A nanobody against a Paenibacillus helix-turn-helix regulator

The target is a helix-turn-helix transcriptional regulator from Paenibacillus, or possibly one domain of it. The site is a patch of helix and loop mixing hydrophobic and charged side chains.

Target sequence: MTKPFRTWKDIKAELDYASETKKKAISFAAQLTNTILKRQHSYDISTADLANKAGVNAWEVEELKREDVIPSFDLLIKLAIALDVEFIIK

Starting nanobody: QVQLQESGGGLVQAGGSLRLSCAASGIDIADYAVAWYRQTPGKQRERIAIIIRRESTFYVDSVKGRFTISRDDAKNTMYLQMNSLIPEDTAVYYCNLKDIDPPDREEFWGRGTQVTVSS

Predicted complex (target, then binder):
């Protein structure tokens, strides 16, 4: 059953006993989501334009703004590529 | 010390074309996203085209298919090709550089060039 609103913080709390791998994966997805949304906002790119550039549906981009869905890795990568986000592993 | 200088504006009849250029000095545009804005009197500046690094370009609906943004990092110059111009395109056009990461850290503006489209 889905709840109306869940935050990334709420999701991390539910995974308190989850493996370190799952915790890091969730944290990475949250960071990439924030980067995507900040770049979209700063460059004044509409959701429709971003979705078209990334080859995804606009509703998928709108889901990034909702805190009750964890975006798929595939979606995040497509959006990052559309916005020329570079990946650097430290 | 950073200067952006637009050129190529002017008067053109509806249906015509113009190519705007923006030459940068004191800065390497390769480190920046490049945008064109336009402004009519009494309205806020509107970002009409942006190119982030090389091929990620975005346009507002009113110019899609008619305008093309490009950059030549070797010449430190950016361009806006404007085709099928209409009187509603009459505005002052500004070039703009934005830091890529973070995109709101530094921003530079040209002085603007007037484009006037007559019917």
């Amino acid at each position: 059953m889905t709840k109306p609103f869940r935050t990334w913080k709420d999701i991390k709390a539910e995974l308190d006993y989850a493996s370190e791998t799952k915790k890091k994966a969730i944290s990475f997805a949250a960071q990439l989501t924030n980067t995507i949304l900040k770049r979209q906002h700063s460059y004044d790119i509409s959701t429709a334009d971003l979705a078209n550039k990334a080859g995804v549906n606009a509703w998928e981009v709108e889901e990034l703004k909702r805190e009750d869905v964890i975006p798929s890795f595939d979606l995040l990568i497509k959006l990052a590529i559309a916005l020329d986000v570079e990946f650097i592993i430290k | 010390q950073v200067q952006l200088q637009e050129s190529g504006g002017g008067l053109v009849q509806a249906g015509g074309s113009l190519r705007l250029s923006c030459a940068a000095s004191g800065i390497d545009i390769a480190d920046y996203a490049v945008a064109w804005y336009r402004q009519t009197p009494g309205k806020q500046r509107e970002r009409i085209a942006i190119i982030i690094r090389r091929e990620s370009t975005f346009y507002v609906d009113s110019v899609k298919g008619r305008f093309t943004i490009s950059r030549d990092d070797a010449k430190n110059t950016m361009y806006l090709q404007m085709n099928s111009l209409i009187p509603e395109d009459t505005a002052v056009y500004y070039c703009n550089l934005k830091d890529i990461d973070p995109p709101d850290r530094e921003e530079f503006w040209g002085r603007g060039t007037q484009v006037t489209v007559s019917s």

Numbering is sequential along each chain, with no antibody scheme. At the start, binder A33, I50, I52 and K98 surround target Y43, CDR2 reaches across to target L83, D84 and E86, and CDR3 lies near target K38 and R39. All structures and outcomes here are computational predictions about the interface, not measurements. Each trial mutates the binder and is compared with the best design so far.

The first trial, D99->E in CDR3, does essentially nothing to predicted binding. Both acids only graze target Y43, so the extra methylene finds no use, and D99 stays.

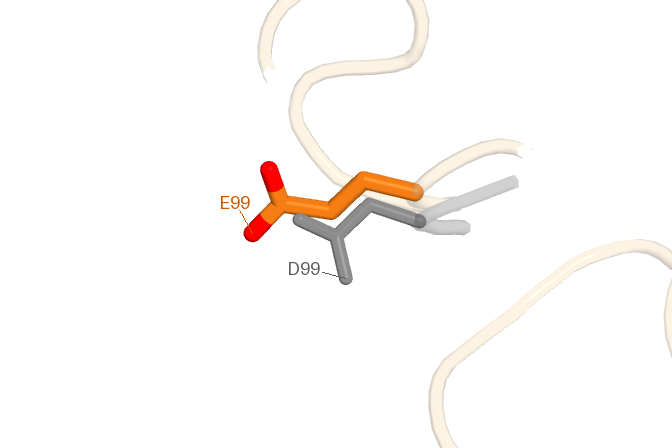
D99->E, with no target residue near enough to draw; close-ups show old side chains in gray, new in orange and target residues in blue. These views use one predicted model apiece and draw its polar contacts as dashes; only those that persist from model to model count as bonds in the text.

For R53->P in CDR2, the computed result is a large loss. The arginine lies against target D84 and E86, with a backbone hydrogen bond to the former and a salt bridge to the latter. Proline has neither charge nor amide hydrogen, which may be why the variant cannot be placed reliably.

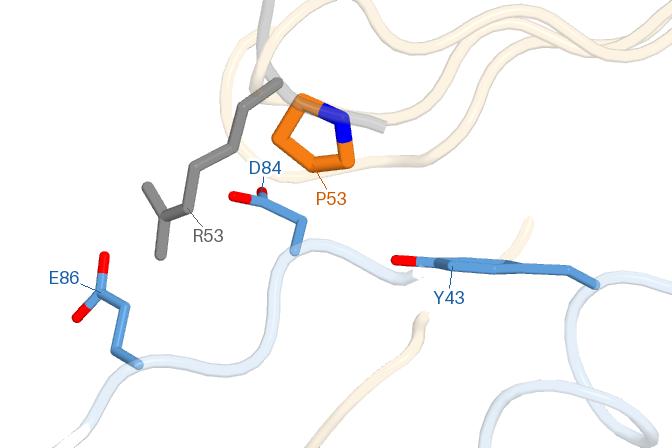
R53->P with target Y43, D84 and E86.

I52->Y, also in CDR2, leaves the predicted hold far looser. Isoleucine nestles among target Y43, L83 and D84, whereas tyrosine yields no trustworthy complex. The ring is probably too bulky for that space.

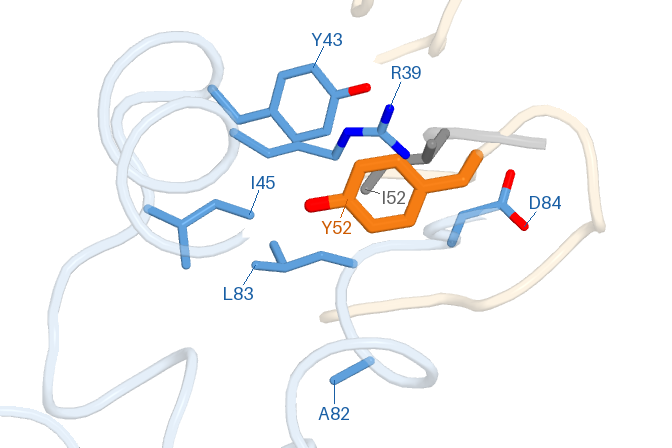
I52->Y amid target Y43, L83 and D84.

I52->E/P102->E reduces predicted binding. E52 keeps the isoleucine's neighbors and hydrogen-bonds to the backbone of target D84, but puts one acid beside another. In CDR3, E102 loses the proline's faint touch on target K38. Charge repulsion is a plausible cost, though the two mutations cannot be separated.

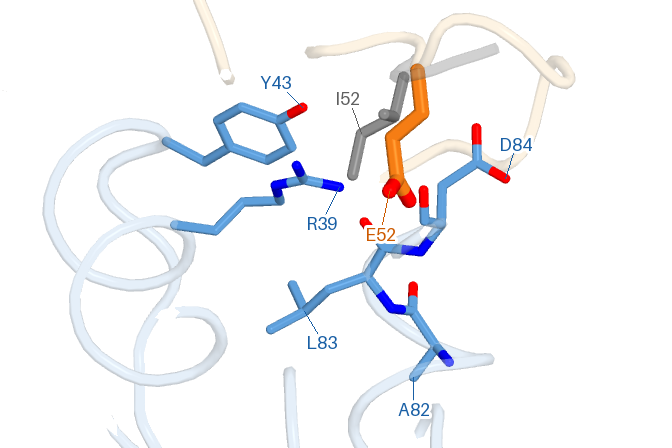
I52->E, from the double mutant, near target Y43, L83 and D84.

With A33->Y in CDR1, the modelled result is a large loss. The alanine methyl rests directly against target Y43, apparently leaving no room for a second ring, and no convincing binding mode emerges.

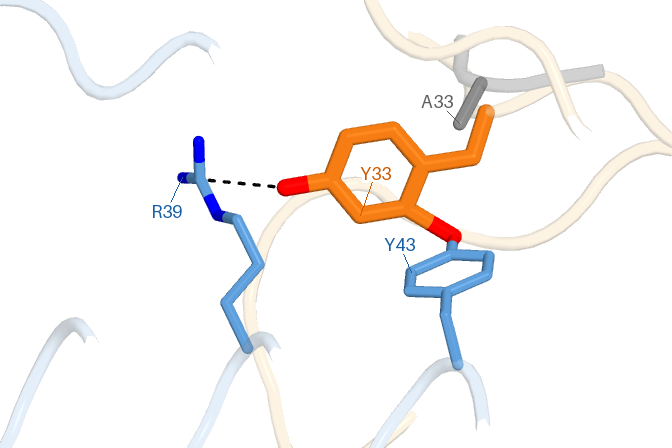
A33->Y beside target R39 and Y43.

D99->P tightens the predicted hold. Where aspartate only grazed target Y43, the proline's backbone now hydrogen-bonds to it. Framework Y37 also gains a hydrogen bond to target D44, while binder P103 leaves Y43. Since glutamate changed nothing here, proline may help by shaping the CDR3 backbone. The mutation is carried forward.

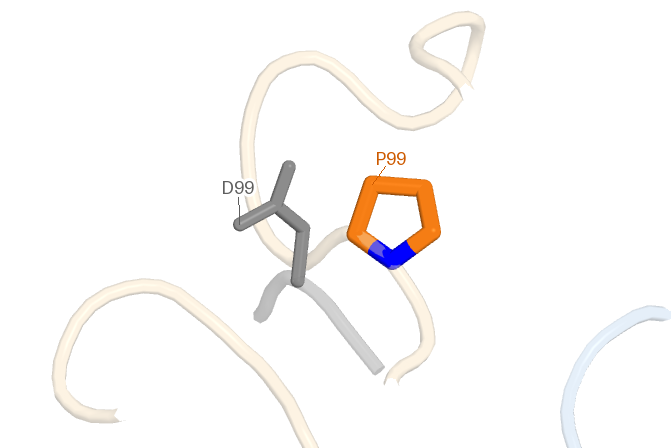
D99->P, with no target residue close enough to draw.

F58->R in CDR2 sharply reduces predicted binding. Phenylalanine covers target I45 and L83 and lies along D49 and K53; with arginine, the binder's position becomes uncertain. Target D49 might seem an inviting partner, but this patch appears to need a hydrophobic face.

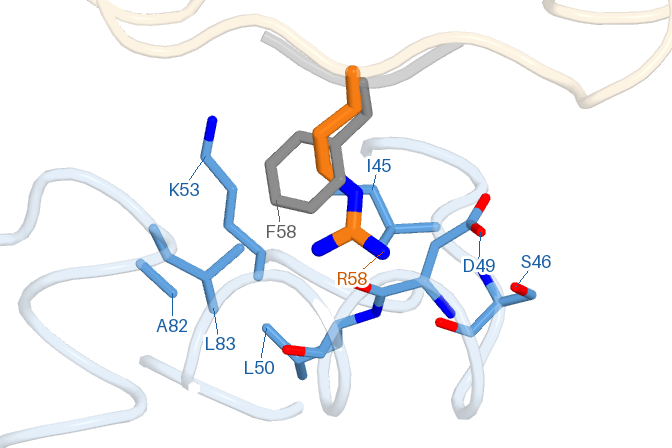
F58->R laid onto the earlier design's pose, near target I45, D49, K53 and L83.

For A33->M, the computed result is a large loss. Methionine still meets target Y43, but binder Y37 loses target D44 and binder F58 loses target L83. The longer side chain seems to push the interface out of register.

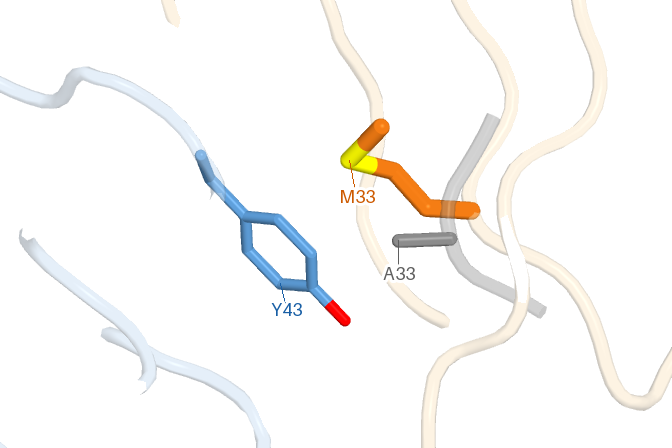
A33->M beside target Y43.

A33->V leaves the predicted hold looser. Valine keeps the contact with target Y43, but framework Y37 and R47 lose their hydrogen bonds to target D44 and the Y43 backbone, respectively. The penalty is milder than methionine's, as fits a smaller intrusion.

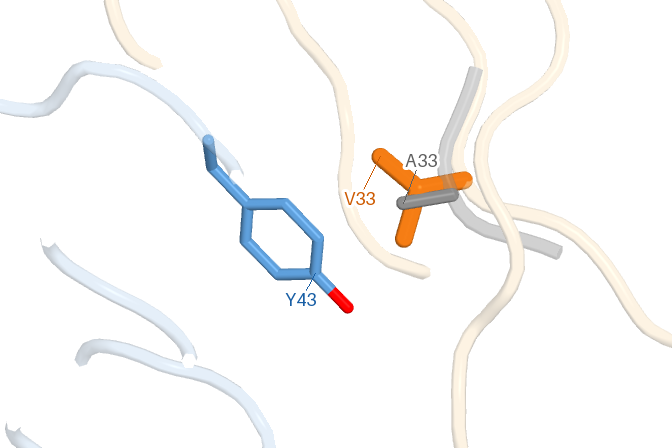
A33->V beside target Y43.

I52->A does essentially nothing to predicted binding. Alanine gives up target Y43 and L83 and keeps only D84, while binder R54 replaces R53 against that aspartate. The loop may be compensating, and the position evidently tolerates shrinking better than an aromatic ring. I52 stays.

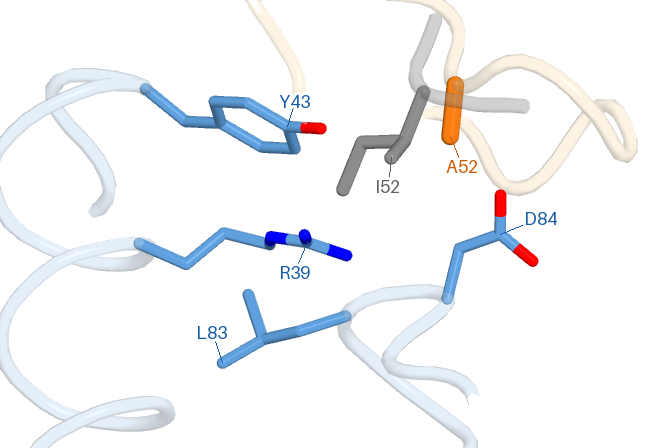
I52->A with target Y43, L83 and D84.

For S56->A in CDR2, the modelled result is parity with the best design so far. The hydrogen bond to the backbone of target A82 disappears, leaving only glancing contacts, so it seems to be worth little. S56 stays.

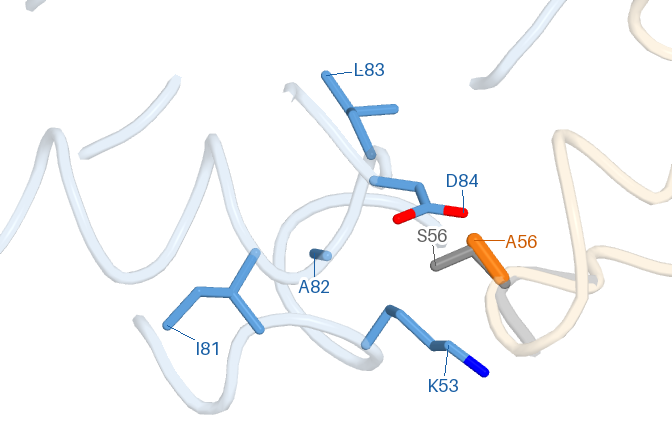
S56->A near target K53, A82, L83 and D84.

I52->Y/I100->T leaves the predicted hold far looser, with no dependable placement of the binder. I100, in CDR3, only skims target R39 and Y43. Tyrosine at 52 was already enough to cause such a loss, so we learn little about threonine.

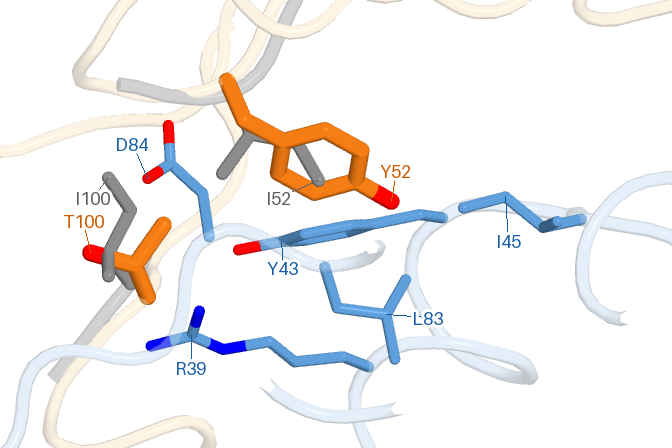
I52->Y/I100->T laid onto the earlier design's pose, near target R39, Y43, L83 and D84.

A33->W sharply reduces predicted binding. Replacing the methyl against target Y43 with an indole gives no credible complex, again pointing to a lack of space.

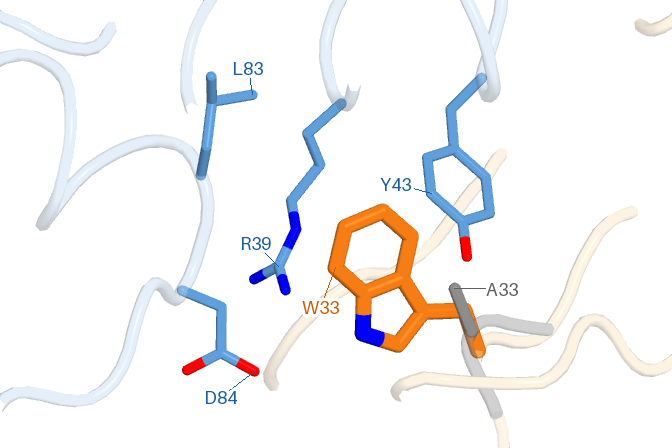
A33->W near target R39, Y43, L83 and D84.

For A33->V/R53->Y, the computed result is a loss. Valine still touches target Y43, and binder Y37 again loses target D44. Y53 lies against target D84 and E86, but trades the E86 salt bridge for a hydrogen bond and drops the backbone bond to D84. Valine alone was already unfavorable, so the tyrosine's share is unclear.

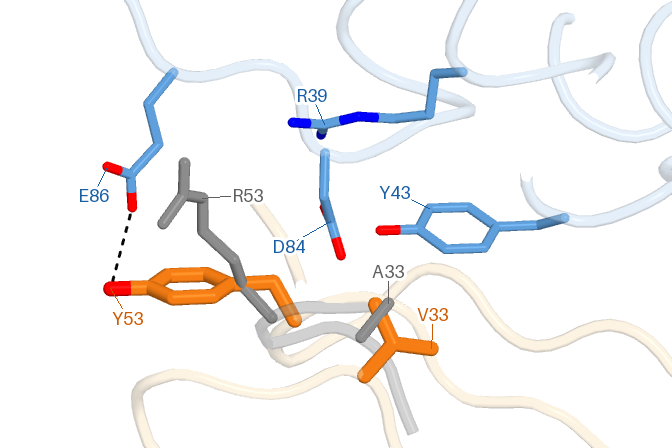
A33->V/R53->Y with target Y43, D84 and E86.

I100->R/P103->D in CDR3 tightens the predicted hold. Both original residues barely reach the target. R100 now forms a salt bridge and a hydrogen bond with target D84, and its backbone bonds to target R39 despite their like charges. D103 pairs with target K38, which binder D101 and P102 also engage. Better charge matching is the likely reason, though neither mutation can be credited alone. Both are carried forward.

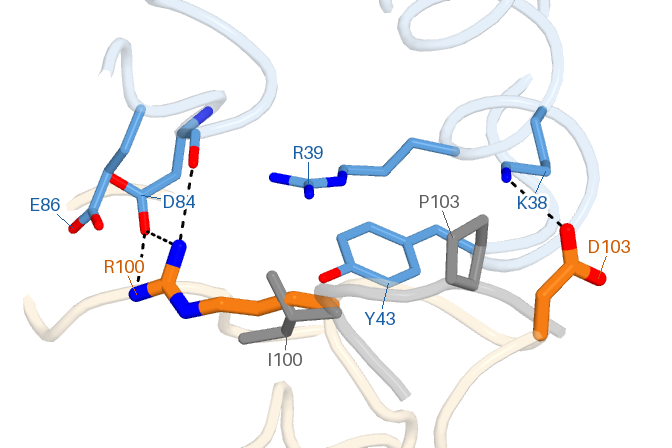
I100->R/P103->D with target K38, R39, D84 and E86.

I52->L improves predicted binding. Leucine touches the same target Y43, L83 and D84, but the backbones of binder R53 and R54 now hydrogen-bond to D84, while binder R53 and R100 give up their salt bridges to it. Moving the side-chain branch outward may let CDR2 settle better. L52 is carried forward.

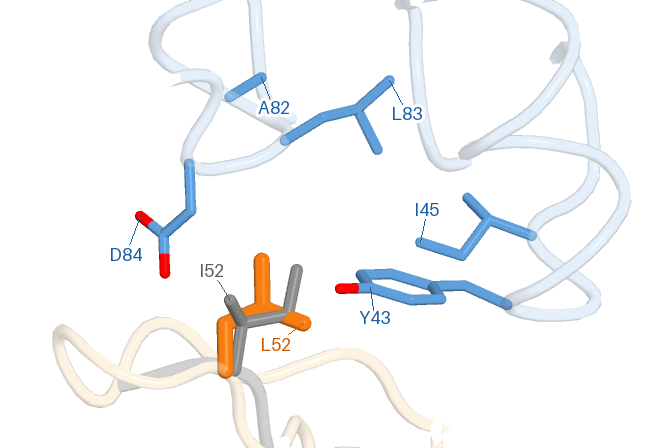
I52->L amid target Y43, L83 and D84.

For R53->S/D101->N, the modelled result is a loss. Serine loses the salt bridge to target E86 and the backbone bond to target D84, and asparagine loses the salt bridge to target K38. Binder R54 also loses its backbone bond. Charge pairing suffers on both sides of the site, though this trial cannot apportion the cost.

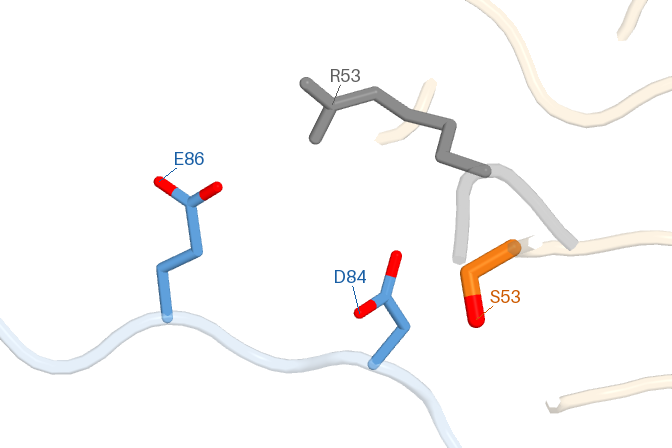
R53->S, from the double mutant, near target D84 and E86.

R53->S alone leaves the predicted hold far looser. Serine only brushes target D84, binder R54 comes away from it, and binder R100 switches its salt bridge from target E86 to D84. The arginine thus appears to organize this whole corner. The contacts do not explain why the double mutant suffers less.

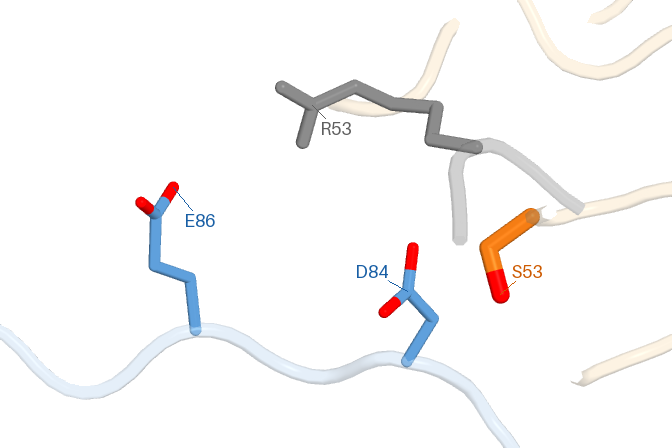
R53->S alone, near target D84 and E86.

L52->W sharply reduces predicted binding. Tryptophan keeps the leucine's partners and reaches target I45 too, but binder R53 and R54 lose their backbone bonds to target D84. The extra bulk probably displaces the loop, costing more than the added contact returns.

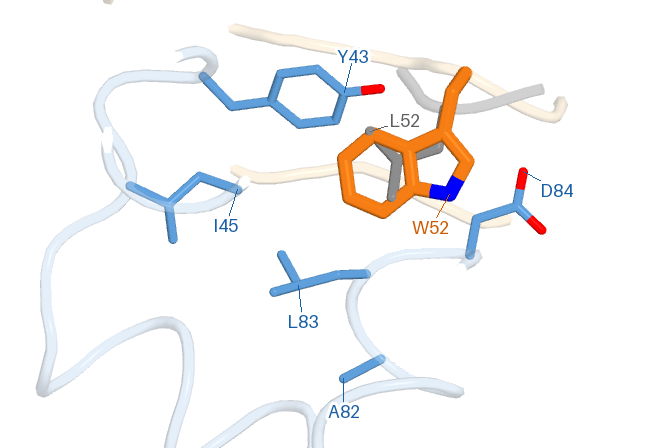
L52->W amid target Y43, I45, L83 and D84.

The best design overall carries I52->L/D99->P/I100->R/P103->D. It is predicted to bind far better than the start, with a confidently modelled interface.

Final nanobody: QVQLQESGGGLVQAGGSLRLSCAASGIDIADYAVAWYRQTPGKQRERIAIILRRESTFYVDSVKGRFTISRDDAKNTMYLQMNSLIPEDTAVYYCNLKPRDPDDREEFWGRGTQVTVSS

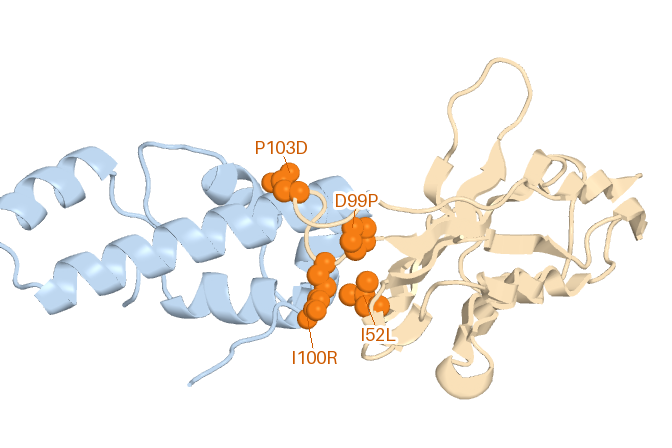
The final complex, with the target pale blue, the binder pale orange and side chains that differ from the start as orange spheres.

What the predictions favor is a close fit around target Y43, with matched charges on either side. That means alanine at binder position 33, leucine at 52, phenylalanine at 58 over target I45, and proline at 99, with framework Y37 and R47 hydrogen-bonding to target D44. Arginines at 53 and 100 suit the acidic target D84 and E86, while aspartates at 101 and 103 suit target K38, although 100, 101 and 103 were only changed alongside other positions. The hydroxyl at 56 looks dispensable. The predictions argue against anything larger than alanine at 33, aromatic rings at 52, arginine at 58, and replacing R53 with proline or serine.